# Mutational analysis of a nanobody designed against Q9C0Y8

The starting design was a 121-residue nanobody (VHH) that could not be placed with confidence on its target, the protein with UniProt accession Q9C0Y8. All structures here were computed, and every effect on binding was judged from a predicted interface rather than measured.

Target sequence: MSASHPGILHEYTERLVAFELVGKSNVTLTSNVTRSLLLFVGGLGDGLLTVPYVQELVNPLDEIGWSIVQVQTQSSYIGWGTGSLKRDDEDLHKAVDYFLHIGGADFSTRKIVLMGHSTGSQNVLYYLTQSILPNYLIAGIAQAPVSDREAAYQFNGKEKTKELVDWVKAEYLDKGLGNDVLPRSKVENFFGEVPTSANRCIDLTDVRGNDDFFSSDLSADDFAKTFGNLKEISGSTAHSQLILLMSERDEFVSPSTDKAQLLNRFRESIRPTTSNSSLSGIIPGATHNVGPKSSPEALKWLINQLITALRSFIDQ

Starting nanobody: EVQLVESGGGLVQPGGSLRLSCAASGFTFSDYYMAWYRQAPGKGRELVAGISSGGRTSYADSVKGRFTISRDNAKNTLYLQMNSLRPEDTAVYYCARGTYSFDTGDEYDYWGQGTLVTVSS

The predicted pose of the binder on its target:
Amino acid sequence: MSASHPGILHEYTERLVAFELVGKSNVTLTSNVTRSLLLFVGGLGDGLLTVPYVQELVNPLDEIGWSIVQVQTQSSYIGWGTGSLKRDDEDLHKAVDYFLHIGGADFSTRKIVLMGHSTGSQNVLYYLTQSILPNYLIAGIAQAPVSDREAAYQFNGKEKTKELVDWVKAEYLDKGLGNDVLPRSKVENFFGEVPTSANRCIDLTDVRGNDDFFSSDLSADDFAKTFGNLKEISGSTAHSQLILLMSERDEFVSPSTDKAQLLNRFRESIRPTTSNSSLSGIIPGATHNVGPKSSPEALKWLINQLITALRSFIDQ
Amino acid sequence: EVQLVESGGGLVQPGGSLRLSCAASGFTFSDYYMAWYRQAPGKGRELVAGISSGGRTSYADSVKGRFTISRDNAKNTLYLQMNSLRPEDTAVYYCARGTYSFDTGDEYDYWGQGTLVTVSS
């Protein structure tokens, strides 16, 4: 359904934009008042306005002095197939740097929270584990931190997925052709019509591939390399936080997976321990993207958790 | 044209059994992950059970040990055997064809119309 959404389109670097939705107050990040932002990155195939709950966050966040900003990266829409978490991270750093430098006279009090949905959750975790963190990014929020590899196992078959990985390694990676786009007829059951490089395929589908952060069969040592390696944010805040929000009825998670146990394994691995937020949890009745098939209380619960978190960051 | 048609729903007393069927047509049934979902009044849809093209099954905790998903690829039919039924199993049950693509938000591209199961004394 077509609609108009009031907001500001920011060009945060050449040819890449971020869309700041405007709430009832009409205050924005360019206004001459203190204002903080939730910088939102979607999953594979997502772009501006594709994740259904984002519009519902506009006014609740506005009431507490926060803008929600949707980021377009080079991986948005169909661009992800030839990208990487590293490329996404570079785009996100440019977006954060842009928003740290616009608006009112004293943006030193501006707080930035990076939130990701689905594979955007890998973007968040990757961002927080890099050796150089920008000042004033005080938290990451990962909604639906789902294993892409285990989803492929569930729907396409573990053996078929391993056969794909072995074939891509033998025919592409071992021949130095990692950047080559795979023939569609060989991979359409996994990637549809999205042009996908050999490297991207391996990132998503191989055991311990570069995107493989959330698989239930990873060990504590595997989680120590990611969840256990969060970098401290220099500058205005003492500690960054990581909030993990799983969807109770996530369609991409096997019904045999104990989500509470898996969430606890992620949280127990978080280092520094001060980054392990008590606001992490399971969104009751929520589907993967907390969309219309979710129970009515799912969206309300999500909004409440986000408002609780964001208010706590202002009070610090 | 892809079609999924559920049957076998009805009224049953607690502790009873029902067998649901889903007749599939218009595609190569044996190549697809298939699933049963249910939606109770006032609730969101929830995954009940799934079965891969190779026959590997998975179950929601609430039905494990009581429900059995199976498929007959020669008859293009998906089944759900429901034993030891409880009032909380009351729902509309849907057959769904799975498709996993990294480029989409939808993991099921075709759904049946549903069949009502009522568990009541």

Residues are numbered sequentially along each chain, without an antibody numbering scheme. All mutations were in the binder, and each variant was compared with the reference, the best design up to that point.

## 1. S101R, F102Y and E107S

The CDR3 mutations S101R, F102Y and E107S left the design ranking as poorly as the start. They made the loop more positive and added a hydroxyl to the ring at 102, but neither design had a dependable pose from which to read contacts. The start remained the reference.

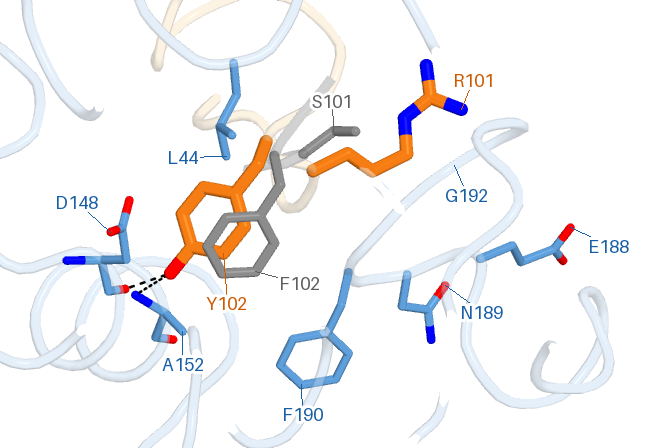
Binder mutations F102Y and S101R near target L44, D148 and F190, with old side chains in gray, new ones in orange and target residues in blue. The close-ups each come from a single predicted structure, whose polar contacts are dashed; a bond that most other predictions lack is treated as absent in the text.

## 2. S52Q, S58V, Y59L and D103H

A variant combining S52Q, S58V and Y59L in CDR2 with D103H in CDR3 ranked just as poorly. Reshaping CDR2 while removing an acid from CDR3 left the nanobody's position unresolved, and the mutations were dropped.

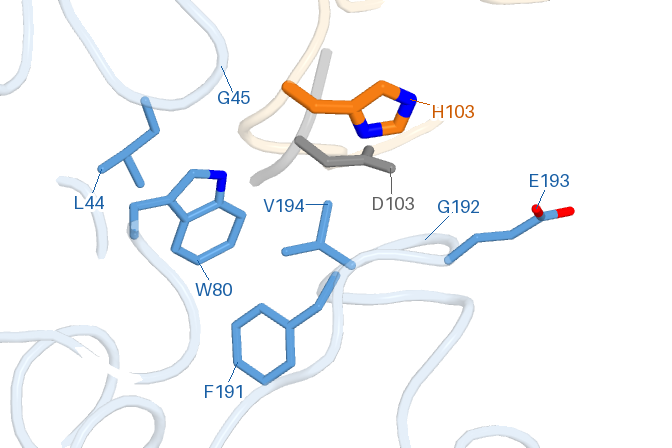
Binder mutation D103H with target L44, W80, F191 and E193.

## 3. G50R, S58Y, D103T, T104K and D106S

With G50R and S58Y in CDR2 and D103T, T104K and D106S in CDR3, the design again ranked equally poorly, although it became the new reference. The set removed two acids and introduced two basic side chains and an aromatic ring. Placement was still uncertain, so no contacts accounted for its retention.

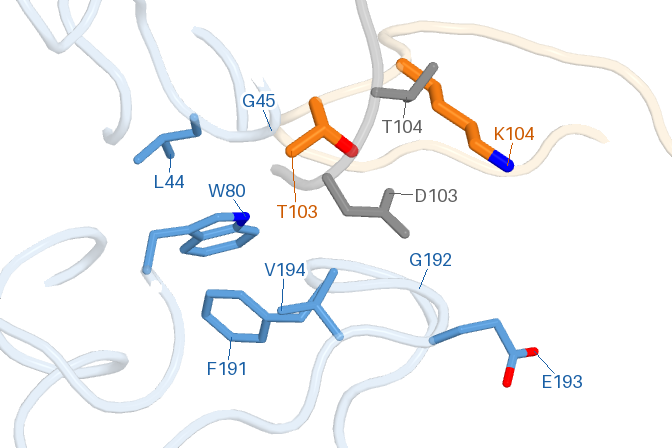
Binder mutations D103T and T104K beside target W80, F191 and E193.

## 4. Y100F, F102L and T103S

Introducing Y100F, F102L and T103S into CDR3 gave a variant that ranked far better and became the reference. A defined pose now emerged. Binder F100 rested against target A151, A152 and F155, a nonpolar helical patch. Binder L102 lay against target D148, F191 and L204, with a hydrogen bond between its backbone and that of target F190, while binder S103 met target L44 and W80.

Losing the hydroxyl at 100 plausibly suited the nonpolar patch, and leucine may have fitted its site more readily than a rigid ring. Because the three mutations arrived together, none could be credited alone.

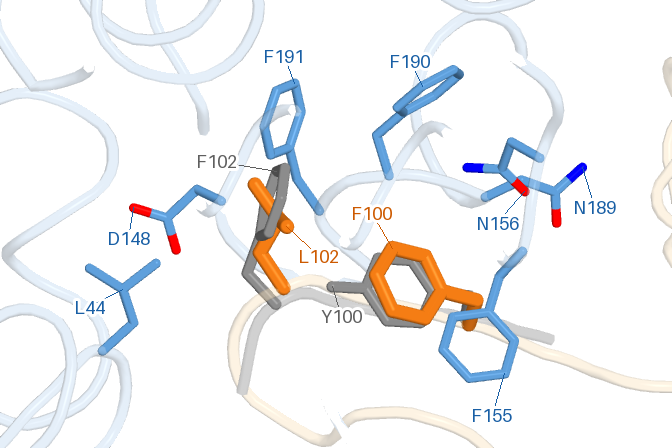
Binder mutations F102L and Y100F among target D148, F155, F190 and F191.

## 5. S30Q, S53F, S101V and L102I

The combination of S30Q, S53F, S101V and L102I ranked far worse and was discarded. In the reference, binder S30 in CDR1 grazed target K160, and binder S53 in CDR2 touched the same lysine while hydrogen-bonding to the backbone of target N156. Binder S101 and L102 both leaned on target F191. The variant could no longer be placed reliably.

Phenylalanine at 53 could not supply a serine's hydrogen bond, and β-branched residues at 101 and 102 may have disturbed the backbone pairing with target F190. Either explanation, or the added bulk at 30, remained possible.

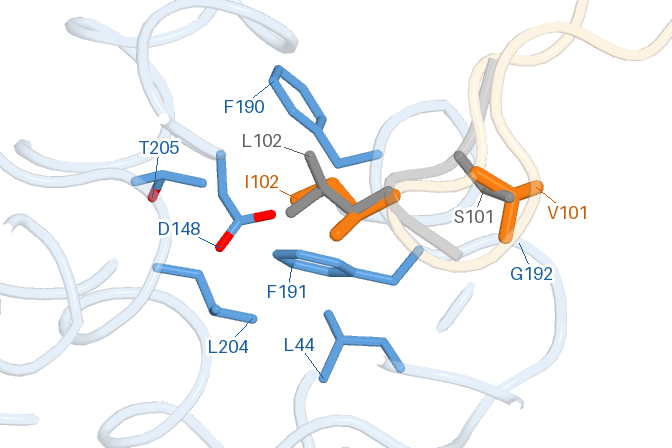
Binder mutations L102I and S101V near target F190, F191 and L204.

## 6. R56D, T99R, L102M and S103Y

The variant carrying R56D, T99R, L102M and S103Y ranked better, and all four mutations were carried forward. In CDR2, binder R56 had only brushed target Y153 and K158, whereas D56 hydrogen-bonded to the K158 backbone. Binder position 99 made no lasting contact before or after. Binder M102 kept the leucine's interactions and also reached target T205, and binder Y103 extended the serine's contacts to target G45, F191 and V194.

Replacing a positive charge with a negative one near a lysine may have helped, as may the broader CDR3 packing, but this variant did not separate the two.

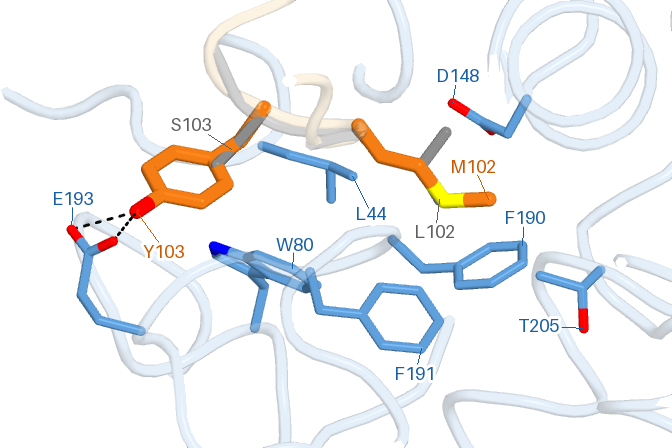
Binder mutations L102M and S103Y with target L44, W80, F191 and T205.

## 7. R99V, Y103A and K104R

Together, R99V, Y103A and K104R ranked about level with the reference, which was retained. Binder A103 kept only target L44 and W80 from the tyrosine's partners. Binder position 99 still lacked a stable contact, and either basic residue at 104 only skimmed target F252. Elsewhere, binder S53 gained a hydrogen bond to target K160, while binder Y58 lost its contact with target P255. The ring at 103 appeared dispensable, although compensating effects could not be excluded.

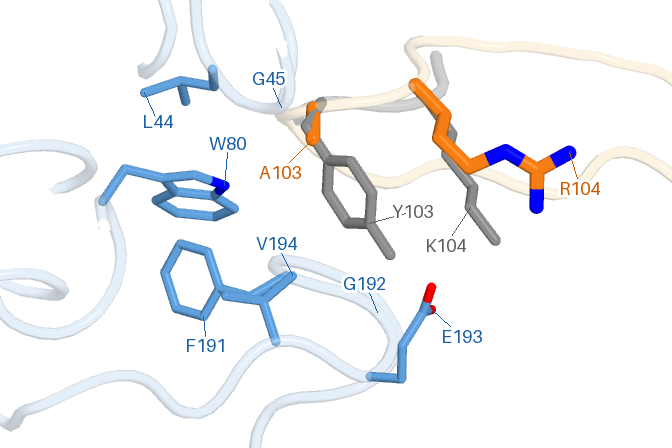
Binder mutations Y103A and K104R near target L44, W80 and E193.

## 8. Y103W

The single mutation Y103W made little difference to the ranking and was not kept. Like tyrosine, tryptophan lay against target L44, G45, W80 and V194, but it exchanged packing against target F191 for a hydrogen bond to that residue's backbone. The site seemed to have room for a larger ring without rewarding it.

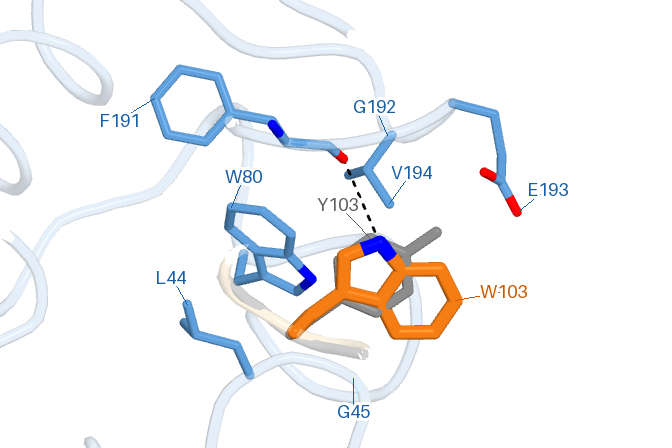
Binder mutation Y103W among target L44, W80, F191 and V194.

## 9. M102L and Y103A

Pairing M102L with Y103A left the ranking essentially unchanged, and the reference stood. Binder L102 gave up target T205 but preserved the contacts with D148, F191 and L204 and the backbone bond to F190. Binder A103 again touched only target L44 and W80. The extra CDR3 packing acquired in variant 6 was thus removed at no evident cost, which pointed indirectly to that variant's other mutations.

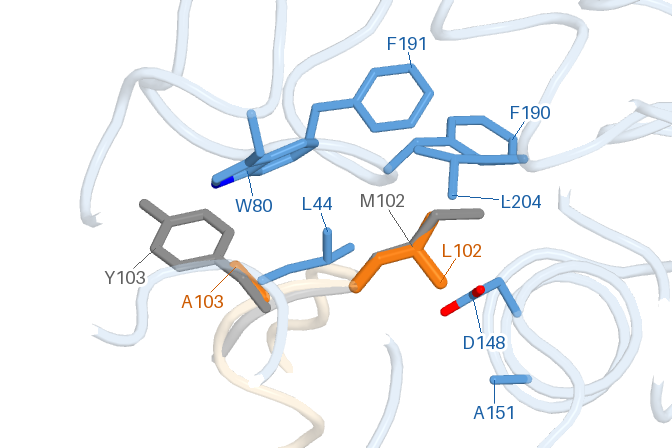
Binder mutations M102L and Y103A with target L44, W80, F191 and L204.

## 10. D56E and M102L

With D56E and M102L, the design ranked slightly better and became the reference. Binder E56 maintained the hydrogen bond to the backbone of target K158 and added contact with target G157. Leucine at binder position 102 once more lost only target T205. Glutamate's longer reach was a plausible source of the small gain, although D56E was not tested alone.

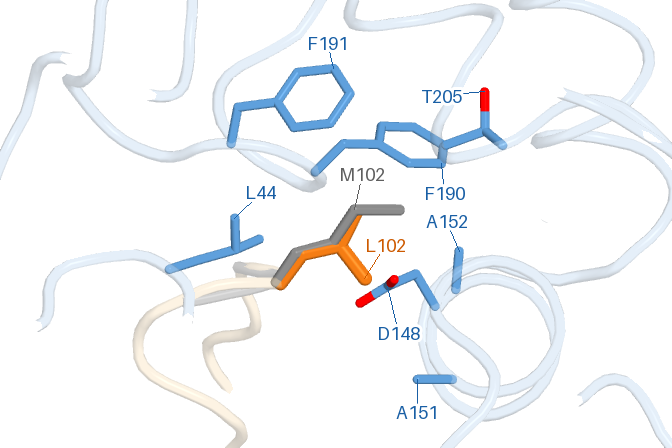
Binder mutation M102L near target D148, F190, F191 and T205.

## 11. Y103Q

On its own, Y103Q ranked about the same as the reference and was not adopted. In this reference, binder Y103 contacted target L44, W80, F191 and V194 and hydrogen-bonded to target E193. Glutamine instead sat against target L44 and G45 and hydrogen-bonded to W80. A flexible amide apparently served about as well as an aromatic ring.

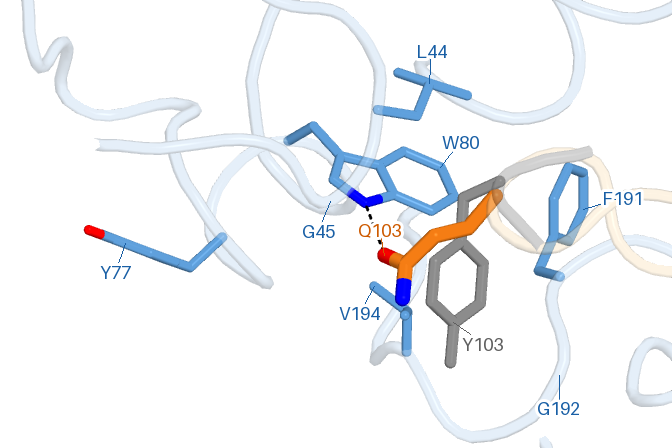
Binder mutation Y103Q beside target L44, G45, Y77 and W80.

## 12. R99V and Y103A

No appreciable change in ranking followed R99V and Y103A, so the reference was kept. Neither residue at binder position 99 engaged the target steadily. Binder A103 retained target L44 and W80 but lost the remaining packing and the bond to E193, and a backbone hydrogen bond between binder S53 and target F155 also disappeared. Tolerance of these losses suggested that the interface depended mainly on other contacts.

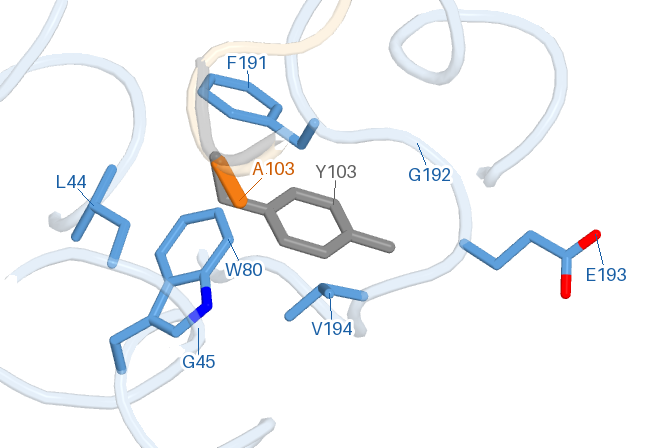
Binder mutation Y103A with target L44, W80, E193 and V194.

## 13. R50Y, Y103Q and K104R

The set R50Y, Y103Q and K104R ranked on a par with the reference and was not carried forward. Binder Y50 reproduced the arginine's hydrogen bond to target Q154 and its packing against Q154 and F155. Binder Q103 contacted target L44, G45 and W80, with hydrogen bonds to W80 and the G45 backbone.

Binder K104 had formed a salt bridge with target E193, whereas R104 made only glancing contact with target G192, E193 and F252. Either the bridge contributed little or the glutamine's bonds offset its loss.

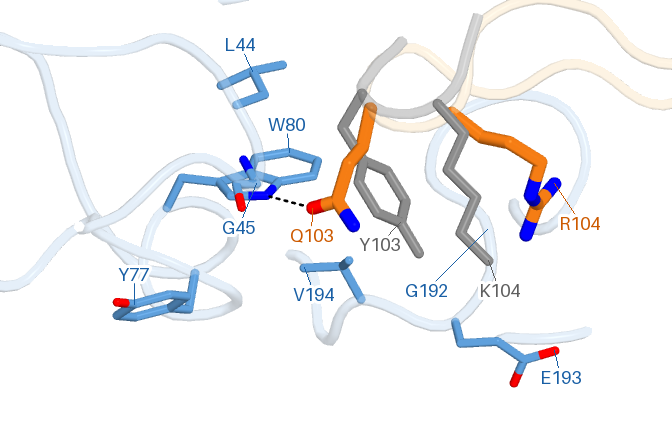
Binder mutations Y103Q and K104R near target G45, W80, G192 and E193.

## 14. R50Y, S52N and Y103Q

Combining R50Y, S52N and Y103Q produced a variant that ranked slightly better and replaced the reference. Binder N52 kept the serine's contact with target F155 and added hydrogen bonds to the backbones of target Y153 and Q154. Binder Q103 interacted as in variant 13, while binder Y50 only grazed target Q154 and F155, without the arginine's hydrogen bond. Hydrogen bonds from binder S53, G54 and E56 to the backbones of target F155, N156 and K158, respectively, were also lost.

Comparison with variant 13 implicated the asparagine, whose amide can reach farther than a serine hydroxyl, although the two variants also differed at 104. The trade of old bonds for new ones may explain why the gain was small.

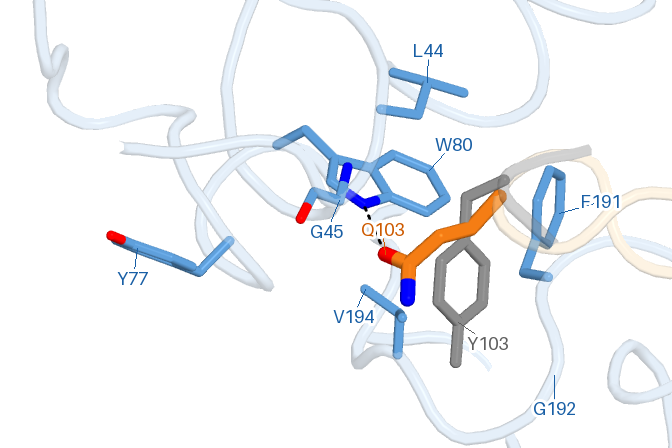
Binder mutation Y103Q among target L44, G45, W80 and F191.

## 15. Y50I

The single mutation Y50I ranked worse and was rejected. Binder Y50 had lightly touched target Q154 and F155, and isoleucine brushed only F155. Binder N52 gained contact with target N156, and binder E56 recovered its bond to the target K158 backbone. In CDR1, however, the backbones of binder S30 and D31 lost their hydrogen bonds to target K160 and N189.

The faint contacts at 50 did not explain the decline by themselves. A shorter, β-branched residue may have shifted the seating of the loops in a way that arginine and tyrosine did not.

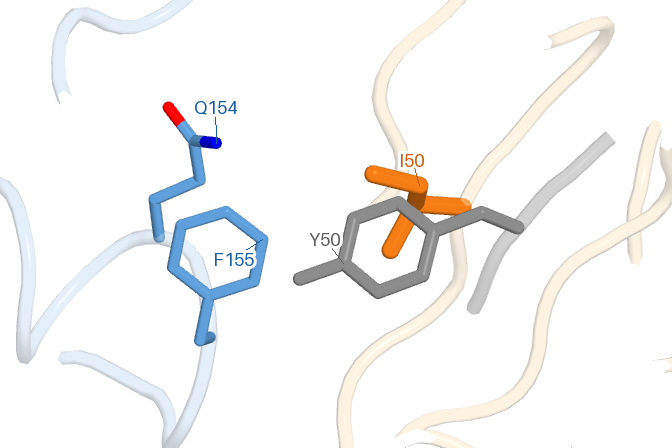
Binder mutation Y50I beside target Q154 and F155.

## The final design and the target's preferences

Variant 14 was the best design overall and ranked far better than the start, although its predicted interface was only moderately confident. Relative to the start, it carried G50Y, S52N, R56E, S58Y, T99R, Y100F, F102L, D103Q, T104K and D106S.

Final nanobody: EVQLVESGGGLVQPGGSLRLSCAASGFTFSDYYMAWYRQAPGKGRELVAYINSGGETYYADSVKGRFTISRDNAKNTLYLQMNSLRPEDTAVYYCARGRFSLQKGSEYDYWGQGTLVTVSS

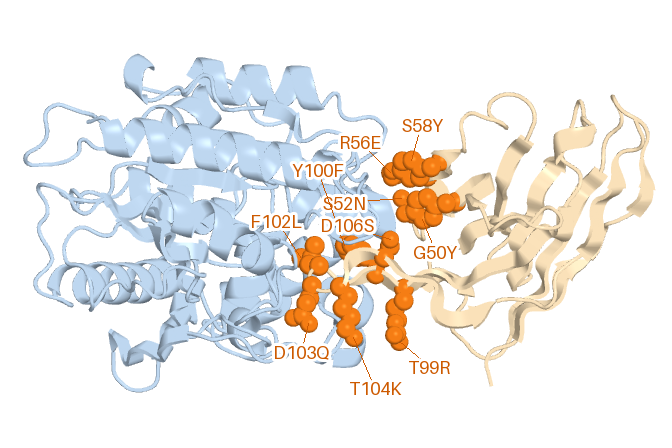
The whole final complex, with the target in pale blue, the binder in pale orange and side chains that differ from the start as orange spheres.

The predictions favored a hydrophobic CDR3 core, with phenylalanine at binder position 100 against target A151, A152 and F155, and leucine or methionine at 102 against target F191 and L204, its backbone paired with F190. Binder Y33, N52 and S106 also gathered around target F155, while binder S101 met target F191 and binder Y58 met target P255.

Around this core, the predictions favored hydrogen bonding. Asparagine at binder position 52 and serine at 53 engaged the target backbone at Y153, Q154 and N156, and the CDR1 backbone reached target K160 and N189. The better-ranked designs also had an acidic residue at binder position 56 and tyrosine or arginine at 50. Binder position 103 accepted alanine, glutamine, tyrosine or tryptophan, and the exchanges of R99 for valine and K104 for arginine appeared to matter little.

The predictions disfavored isoleucine at binder position 50, as well as the combination of bulkier residues at 30 and 53 with β-branched ones at 101 and 102.